# Side-chain swaps in an antibody Fv against a YcfA-like protein

The target was a YcfA-like protein from Bacillota: MLLGKWDKLIRDILSENKNLRFDDLSKALIKMGYKEYQPKSGGSHYTYRKEKCMPITLPKQQPMNKAYIELVSNAVKQYLETEG

The starting antibody Fv was: VH: QVQLVQSGAEVKKPGASVKVSCKASGYTFINALIQWVRQAPGQGLEWMGEIYLARGSTEYTENFKDRVTMTRDTSTSTVYMELSSLRSEDTAVYYCARSDLLVPPGLAMSVWGQGTLVTVSS VL: DIQMTQSPSSLSASVGDRVTITCGASENIDDFLNWYQQKPGKAPKLLIYGADNLEDGVPSRFSGSGSGTDFTLTISSLQPEDFATYYCQNYYSIPYTFGQGTKVEIK

Backbone model:
């Protein structure tokens, strides 16, 4: 991921843009060190885990329920405070 | 284990408002939604809207958006649903339910309050 | 809004019977479908989430299947405590609409 592209993604997530897609949120979580786990049933709910962090489960849906955008925005804020 | 305890039954006149409380106990995280569902006597379930507990942000079904307000008080672990301009058609049992956003089932309502009967009569 | 249509509206069955309830969505909802059970005077109870995932504590005689627009709830051997009304629910997009319900009665 290009540096400018990462900076743009972070800004979009922190602004809580309602047009954010599952792939946007997934990319940010993976870049922040979360591991992605595919659902065992082959469904549409993906779990993201990172040591010492609460897990996050994202539904692969569009439009994203805005609570998930807000949840990931909080994760980005925490990441920037501790690792940025 | 999470439990949701709702306020007691209400009797209201047309044109009034009602405010139903939903108090959560036993939960350790605020990364959850409280969703509201109503059920008129002898009828099915109708989704009304939701509130994200961490932020207080809401989404409402279009036909309720002008009359419903959902709020929360994080210090008391309580959510409120206020429905205004009541009509006889609003007579129903009103349920709150919790969805944990951190784990599956995600947006499914895994924990339900006991329901609050609201009767609107003249 | 996504319409959810259940079939049948009601059915009568005996203990031990295999019961099948269907739910159709007016548009593709992938696997974003839940099933709930409701007994008279009680709140609904989640049985199945994501079309085919059994909620913890729900007996294995309950199963769900389907994706897209056509979904099925199956009870493999009906028990006395399974006489209730069953609802499907879309959670693909707001509003998260319910089907009209299927009442399962003892016969």
């Amino acid at each position: 991921m290009l540096l400018g592209k990462w900076d743009k993604l972070i800004r979009d997530i922190l602004s809580e843009n309602k047009n954010l897609r599952f792939d946007d949120l997934s990319k940010a979580l993976i870049k922040m060190g979360y591991k992605e786990y595919q659902p065992k049933s082959g469904g549409s709910h993906y779990t993201y885990r990172k040591e010492k962090c609460m897990p996050i489960t994202l539904p692969k849906q569009q439009p994203m329920n805005k609570a998930y955008i807000e949840l990931v925005s909080n994760a980005v804020k925490q990441y920037l405070e501790t690792e940025g | 284990q999470v439990q949701l305890v709702q306020s007691g039954a209400e009797v209201k006149k047309p044109g009034a408002s009602v405010k139903v409380s939903c108090k959560a106990s036993g939960y350790t995280f605020i990364n959850a939604l409280i969703q509201w569902v109503r059920q008129a006597p002898g009828q099915g379930l109708e989704w009304m809207g939701e509130i994200y507990l961490a932020r207080g942000s809401t989404e409402y079904t279009e036909n309720f958006k002008d009359r419903v307000t959902m709020t929360r008080d994080t210090s008391t672990s309580t959510v409120y649903m206020e429905l205004s301009s009541l009509r006889s058609e609003d007579t129903a049992v009103y349920y709150c339910a919790r969805s944990d956003l951190l784990v599956p089932p995600g947006l499914a309502m895994s924990v339900w309050g006991q329901g609050t009967l609201v009767t609107v009569s003249s | 809004d996504i319409q959810m249509t259940q079939s049948p509206s009601s059915l009568s069955a005996s203990v031990g019977d295999r019961v099948t309830i269907t739910c159709g969505a007016s548009e593709n909802i992938d696997d974003f479908l839940n099933w709930y059970q409701q007994k008279p005077g009680k709140a609904p109870k989640l049985l199945i989430y994501g079309a085919d995932n059994l909620e913890d504590g729900v007996p294995s005689r309950f199963s769900g299947s389907g994706s897209g627009t056509d979904f099925t709830l199956t009870i493999s051997s009906l028990q006395p405590e399974d006489f209730a009304t069953y609802y499907c629910q879309n959670y693909y997009s707001i509003p998260y609409t319910f089907g009209q319900g299927t009442k399962v009665e003892i016969k």

The site combined a target helix carrying K66, A67, Y68, E70 and L71, strand residues H45, T57 and P59, and loops around S44, Q61 and N65. The heavy chain mostly covered the helix and T57, while the light chain faced S44, H45 and Q61.

All structures here were models, and every effect on binding was predicted from them rather than measured. Numbering runs sequentially along each chain, and binder residues are marked heavy or light. Each mutant was built on and compared with the best design up to that point, called the reference.

## CDR-H3 and the loops around it

The first mutant was heavy L101Y, and predicted binding deteriorated sharply relative to the reference. This CDR-H3 leucine had rested against A67 and Y68 on the target helix. The tyrosine version could not be placed reliably, so its contacts were unknown, though a ring too large for the space would be a reasonable explanation.

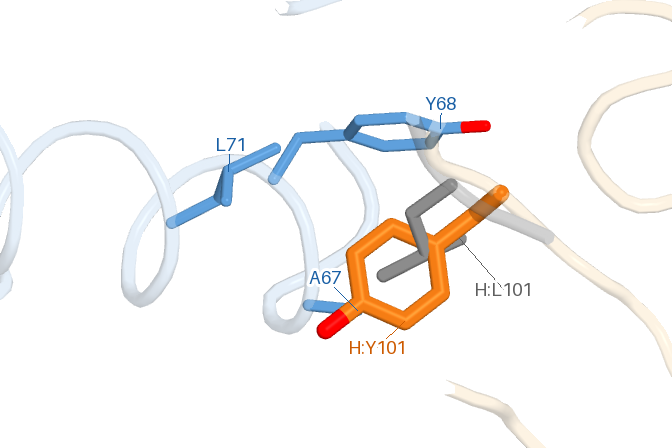
Heavy L101Y is shown beside target A67, Y68 and L71, with the old side chain gray, the new one orange and the target residues blue. The close-ups each come from a single predicted structure, whose polar contacts are dashed; only those that persist from model to model count as bonds in the text.

In terms of predicted binding, heavy L107Y + light Y92H was a long step backward. Heavy L107 had lain against target N65 and Y68, while light Y92 in CDR-L3 had hydrogen-bonded through its backbone to target Q61. No dependable arrangement emerged for the mutant. Crowding by the new tyrosine was plausible, but the swaps could not be judged separately.

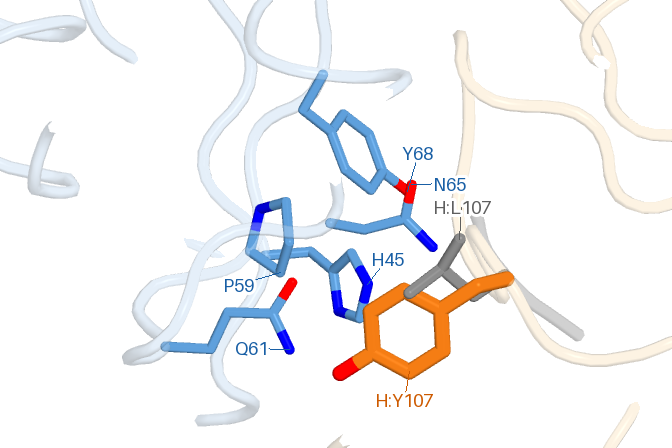
Heavy L107Y is shown with target H45, P59, Q61, N65 and Y68.

Compared with the reference, the binder carrying heavy E59A + light Y92R showed essentially no change in predicted affinity, and was not kept. Alanine removed the packing and salt bridge between heavy E59, in CDR-H2, and target K66. Light R92 retained the backbone bond to target Q61 and added a hydrogen bond to the backbone of target Q62. Either the loss and gain cancelled, or neither mattered much.

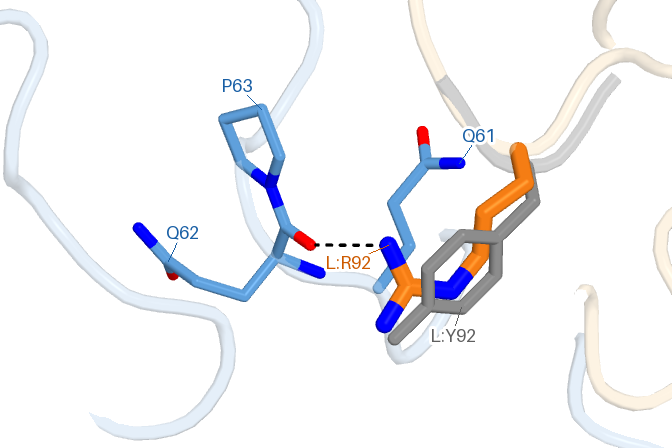
Light Y92R is shown near target Q61, Q62 and P63.

Under heavy N31D + heavy S57D, the modelled interface became weaker. Heavy N31 in CDR-H1 had touched target L71, and heavy S57 in CDR-H2 had hydrogen-bonded to target E70. The mutant's position was uncertain. Repulsion between heavy D57 and target E70 would make chemical sense, although this pair did not isolate it.

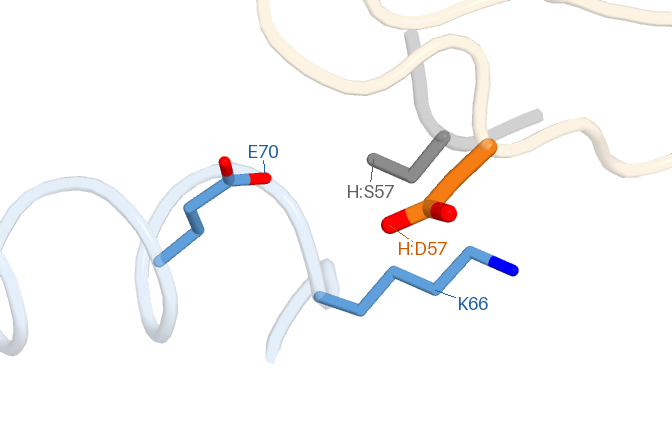
Heavy S57D is shown beside target K66 and E70.

Next came heavy L107N + light Y92T, and predicted binding deteriorated. Asparagine put a polar amide where leucine had packed against target N65 and Y68, and threonine replaced the residue whose backbone bonded to target Q61. The model was too uncertain to read new contacts from. Both replacements of heavy L107 fitted a preference for an aliphatic side chain, but each came with a swap at light 92.

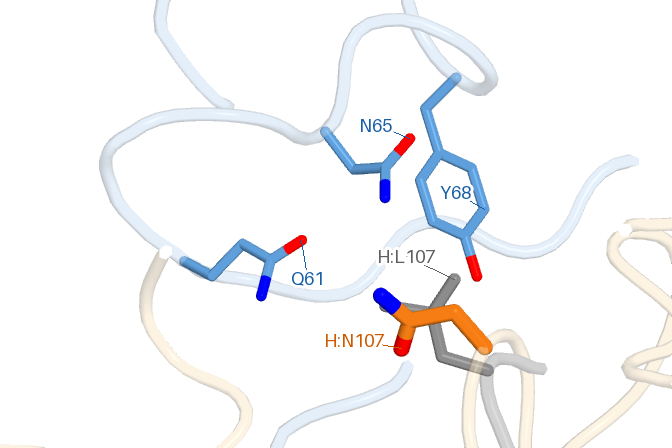
Heavy L107N is shown with target Q61, N65 and Y68.

## The light-chain side of the site

For computed binding, light N53L was neither a gain nor a loss, so the reference stayed. Neither asparagine nor leucine made a consistent target contact from this CDR-L2 position, and the added hydrophobic surface presumably had nothing to lie against.

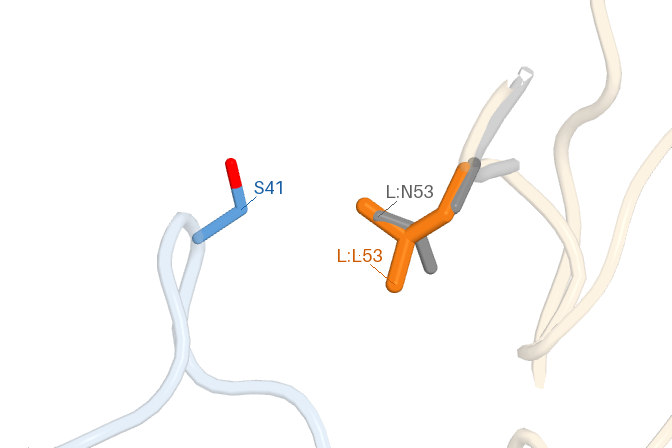
Light N53L is shown with target S41.

Against the reference, the binder carrying light D31N + light Y91Q showed a loss of predicted affinity. Light D31 in CDR-L1 had hydrogen-bonded to the side chain and backbone of target S44, whereas asparagine bonded to the backbone of target G42. In CDR-L3, light Q91 kept the backbone bond to target Q61 but lost the tyrosine's packing and hydrogen bond with target H45. New contacts from light Y92 and S93 to target Q62 and P63 apparently did not compensate.

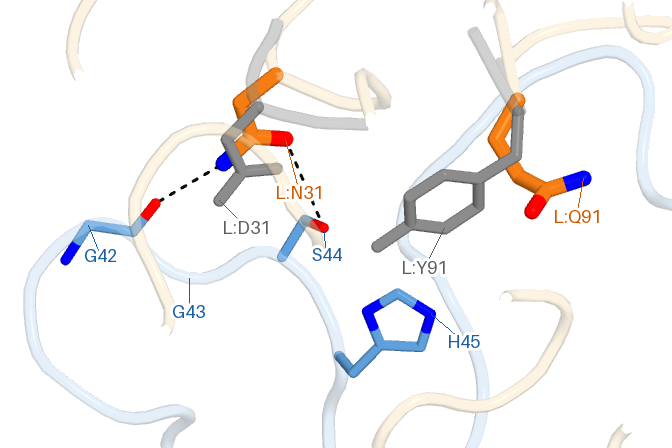
Light D31N + light Y91Q is shown with target G42, G43, S44 and H45.

## CDR-H1 and the rim

With heavy L33F, the interface was predicted to become much weaker. The CDR-H1 leucine had sat against target A67, and the phenylalanine mutant gave no trustworthy docking. Alanine lets a partner approach close to the helix backbone, which may have left little room for a rigid ring.

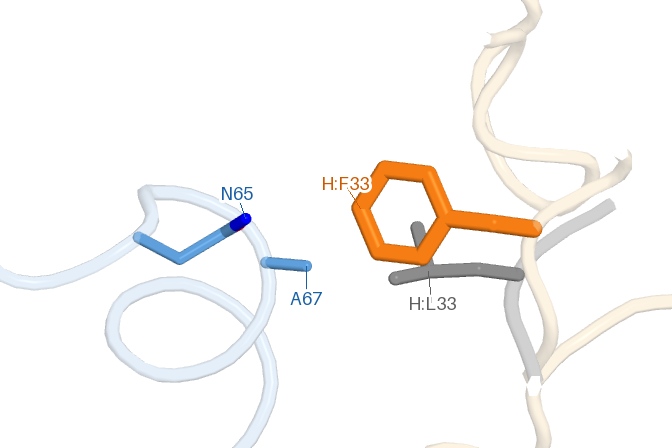
Heavy L33F is shown beside target N65 and A67.

Heavy L33W followed, and predicted binding fell far below the reference. Again the complex was too uncertain to show what replaced the leucine's contact with target A67. Taken together, the two aromatics suggested a size limit here.

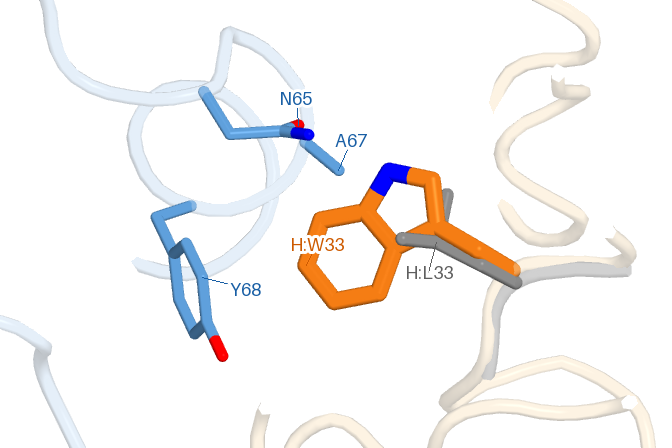
Heavy L33W, laid onto the earlier design's pose, is shown with target N65, A67 and Y68.

In terms of predicted binding, heavy N31D + light N53E was an improvement, and it became the reference. Heavy D31 lay against target L71 as the asparagine had, while light E53 just grazed target K40 from a position previously out of steady contact. Attraction to that lysine may have helped, but the contacts explained little and neither swap could take the credit alone. Since heavy N31D was tolerated here, heavy S57D became the likelier culprit in the earlier pair.

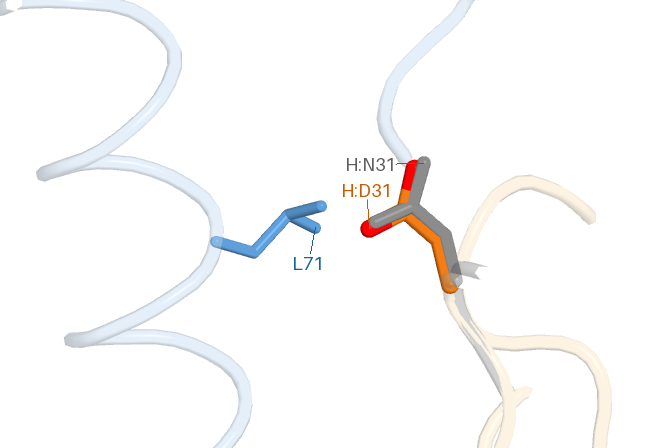
Heavy N31D is shown beside target L71.

## The heavy chain across strand and helix

Compared with the reference, the binder carrying heavy G106V showed a large gain in predicted affinity and was carried forward. The CDR-H3 glycine had only brushed target Y68, whereas valine packed against T57 on the target strand. Nearby, heavy L101 gained a backbone hydrogen bond to target Y68, heavy L102 reached target I56 and light Y92 settled against target Q61, although heavy L107 left target N65. Valine probably filled empty space, and its branched side chain may also have restricted a flexible loop.

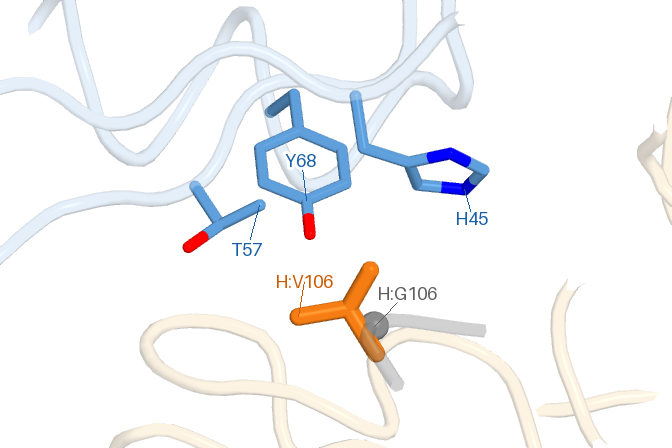
Heavy G106V is shown with target H45, T57 and Y68.

Under heavy L33G + heavy L102F, the modelled interface became much weaker. Heavy L33 had by now only skimmed target N65 and A67, and glycine lost even that. In CDR-H3, heavy F102 kept the backbone bonds to target T57 and the packing with M54 and L71, but lost target I56. Heavy L101 also came off target Y68 and L71, while light E53 gained packing against target K40. The ring may have displaced its neighbour, or glycine may have removed support for the loop.

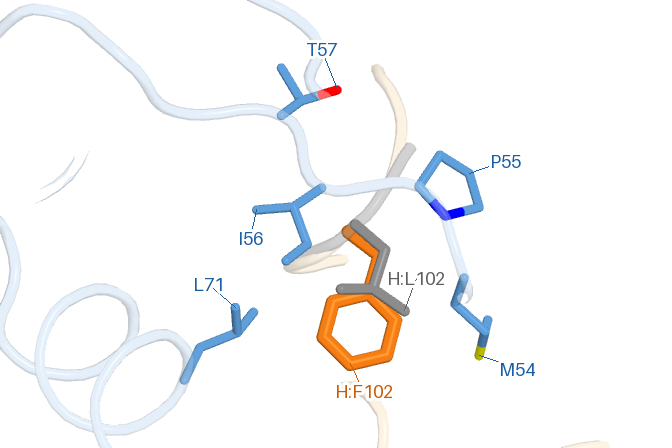
Heavy L102F is shown among target M54, P55, I56, T57 and L71.

With heavy L101T, predicted binding deteriorated relative to the reference. Leucine had covered target A67, Y68 and L71, and threonine retained only the backbone bond to Y68. Heavy L102 also lost target I56, though heavy L33 regained target A67. Alongside the tyrosine result, this suggested that heavy 101 needed a medium-sized hydrophobic side chain, long enough to reach the helix without crowding it.

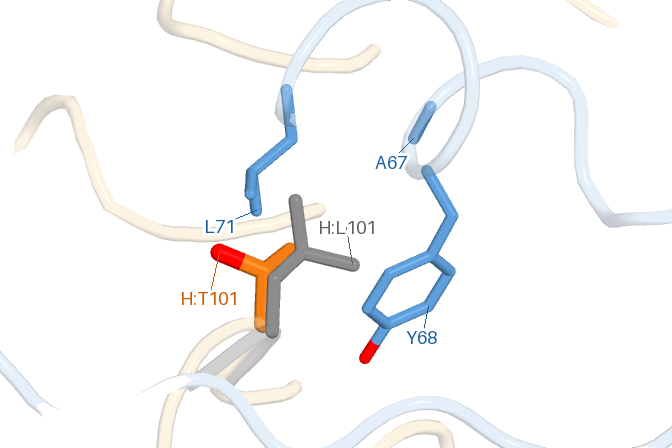
Heavy L101T is shown beside target A67, Y68 and L71.

For computed binding, heavy Y52I + heavy S57R was a major step backward. In CDR-H2, tyrosine had lain across target A67 and E70, while isoleucine met K66 and A67. Arginine exchanged the serine's hydrogen bond to target E70 for salt bridges with target E16 and E70. However, heavy T58 lost its backbone bond to target K66, and heavy L101 lost its bond to target Y68 and its packing with L71. The salt bridges seemed not to make up for a poorer fit along the helix, whichever swap caused it.

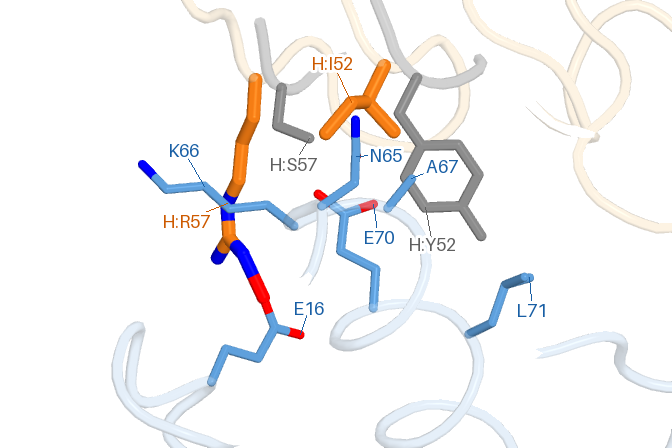
Heavy Y52I + heavy S57R is shown with target E16, N65, K66, A67, E70 and L71.

## Around target S44, H45 and T57

Against the reference, the binder carrying light F32Q showed a gain in predicted affinity and took its place. The CDR-L1 phenylalanine had rested on target S44, H45, P59, K60 and Q61. Glutamine instead hydrogen-bonded to target S44, Q61 and the backbone of K60, and light D30 and D31 gained packing against target S44 and G43, respectively. This largely polar patch probably suited an amide, which can donate and accept hydrogen bonds, better than a ring that merely covered it.

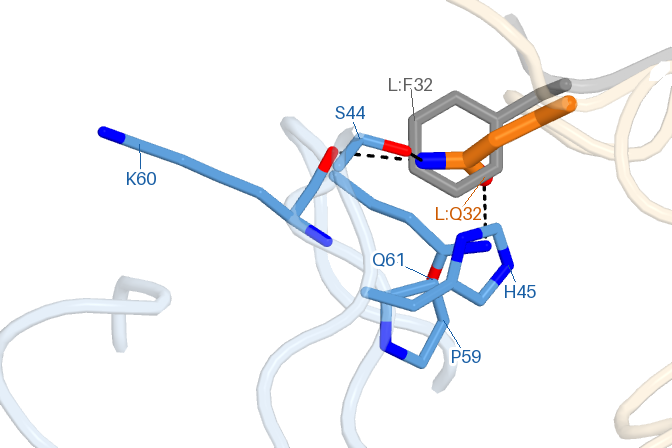
Light F32Q is shown with target S44, H45, P59, K60 and Q61.

Under light Y91M, the interface was predicted to become weaker. Methionine preserved the backbone bond to target Q61 but neither packed against nor hydrogen-bonded to target H45. Light Q32 lost its bond to target Q61 and light Y96 gained one, amid some new packing nearby. Both glutamine and methionine at light 91 had now lost target H45, pointing to a role for the tyrosine's ring and hydroxyl.

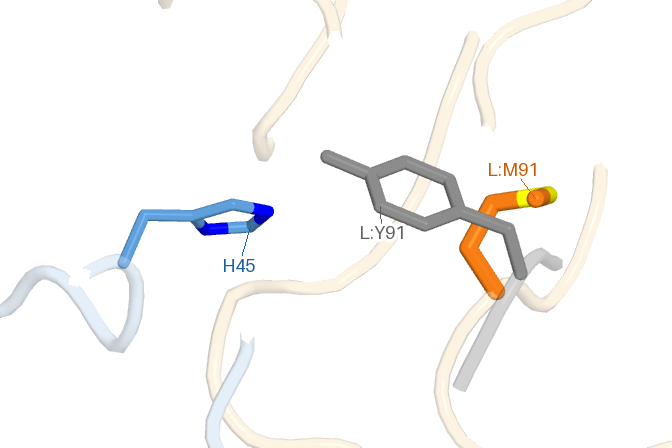
Light Y91M is shown beside target H45.

Heavy V106G restored the original glycine, and predicted binding deteriorated sharply. Packing against target T57 gave way to a faint touch on Y68. Heavy L101 lost its bond to target Y68 and its contact with L71, and light D30 came off target S44. New contacts, including heavy F29 with target M54 and a backbone bond from heavy L101 to target T57, were evidently not enough. The reversal supported the valine's value in a second background.

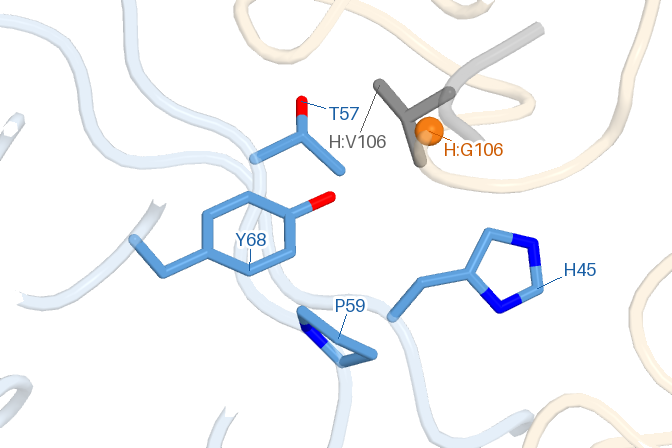
Heavy V106G is shown with target H45, T57, P59 and Y68.

In terms of predicted binding, light D31G was a step backward. Aspartate had packed against target G43 and hydrogen-bonded to the side chain and backbone of target S44, whereas glycine made no lasting contact. Light Q32 lost its bond to target Q61 and heavy D31 left target L71, though light E53 and Y96 gained bonds to target S41 and Q61. As with the earlier asparagine, losing the carboxylate's hold on target S44 was a likely cost.

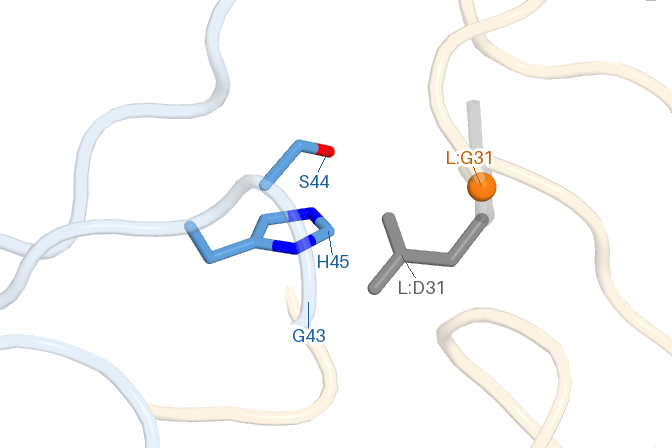
Light D31G is shown with target G43, S44 and H45.

## The whole interface

The best design overall carried heavy N31D + heavy G106V + light F32Q + light N53E. It was predicted to bind far better than the start, and its interface was modelled with confidence.

Its sequence was: VH: QVQLVQSGAEVKKPGASVKVSCKASGYTFIDALIQWVRQAPGQGLEWMGEIYLARGSTEYTENFKDRVTMTRDTSTSTVYMELSSLRSEDTAVYYCARSDLLVPPVLAMSVWGQGTLVTVSS VL: DIQMTQSPSSLSASVGDRVTITCGASENIDDQLNWYQQKPGKAPKLLIYGADELEDGVPSRFSGSGSGTDFTLTISSLQPEDFATYYCQNYYSIPYTFGQGTKVEIK

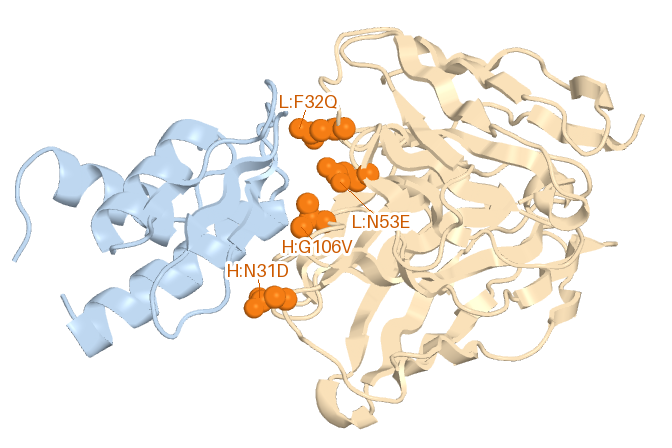
The final complex is shown with the target pale blue, the binder pale orange and the side chains that differ from the start as orange spheres.

For this target, the predictions favored an aliphatic CDR-H3 spanning helix and strand. That meant leucine at heavy 101 against target A67, Y68 and L71, and valine at heavy 106 against target T57. Leucines at heavy 102 and 107 also appeared suitable, though they were changed only in pairs. Heavy Y52 and S57 met target E70, with the same caveat.

On the light side, the predictions favored hydrogen-bonding side chains: aspartate at light 31 for target S44, glutamine at light 32 for target S44, K60 and Q61, and tyrosine at light 91 for target H45. Acidic residues at heavy 31 and light 53 were favored as a pair.

They disfavored aromatics at heavy 33, tyrosine or threonine at heavy 101, glycine at heavy 106 or light 31, and probably an acid facing target E70. New salt bridges were not predicted to pay off when the heavy chain lost its fit against the helix.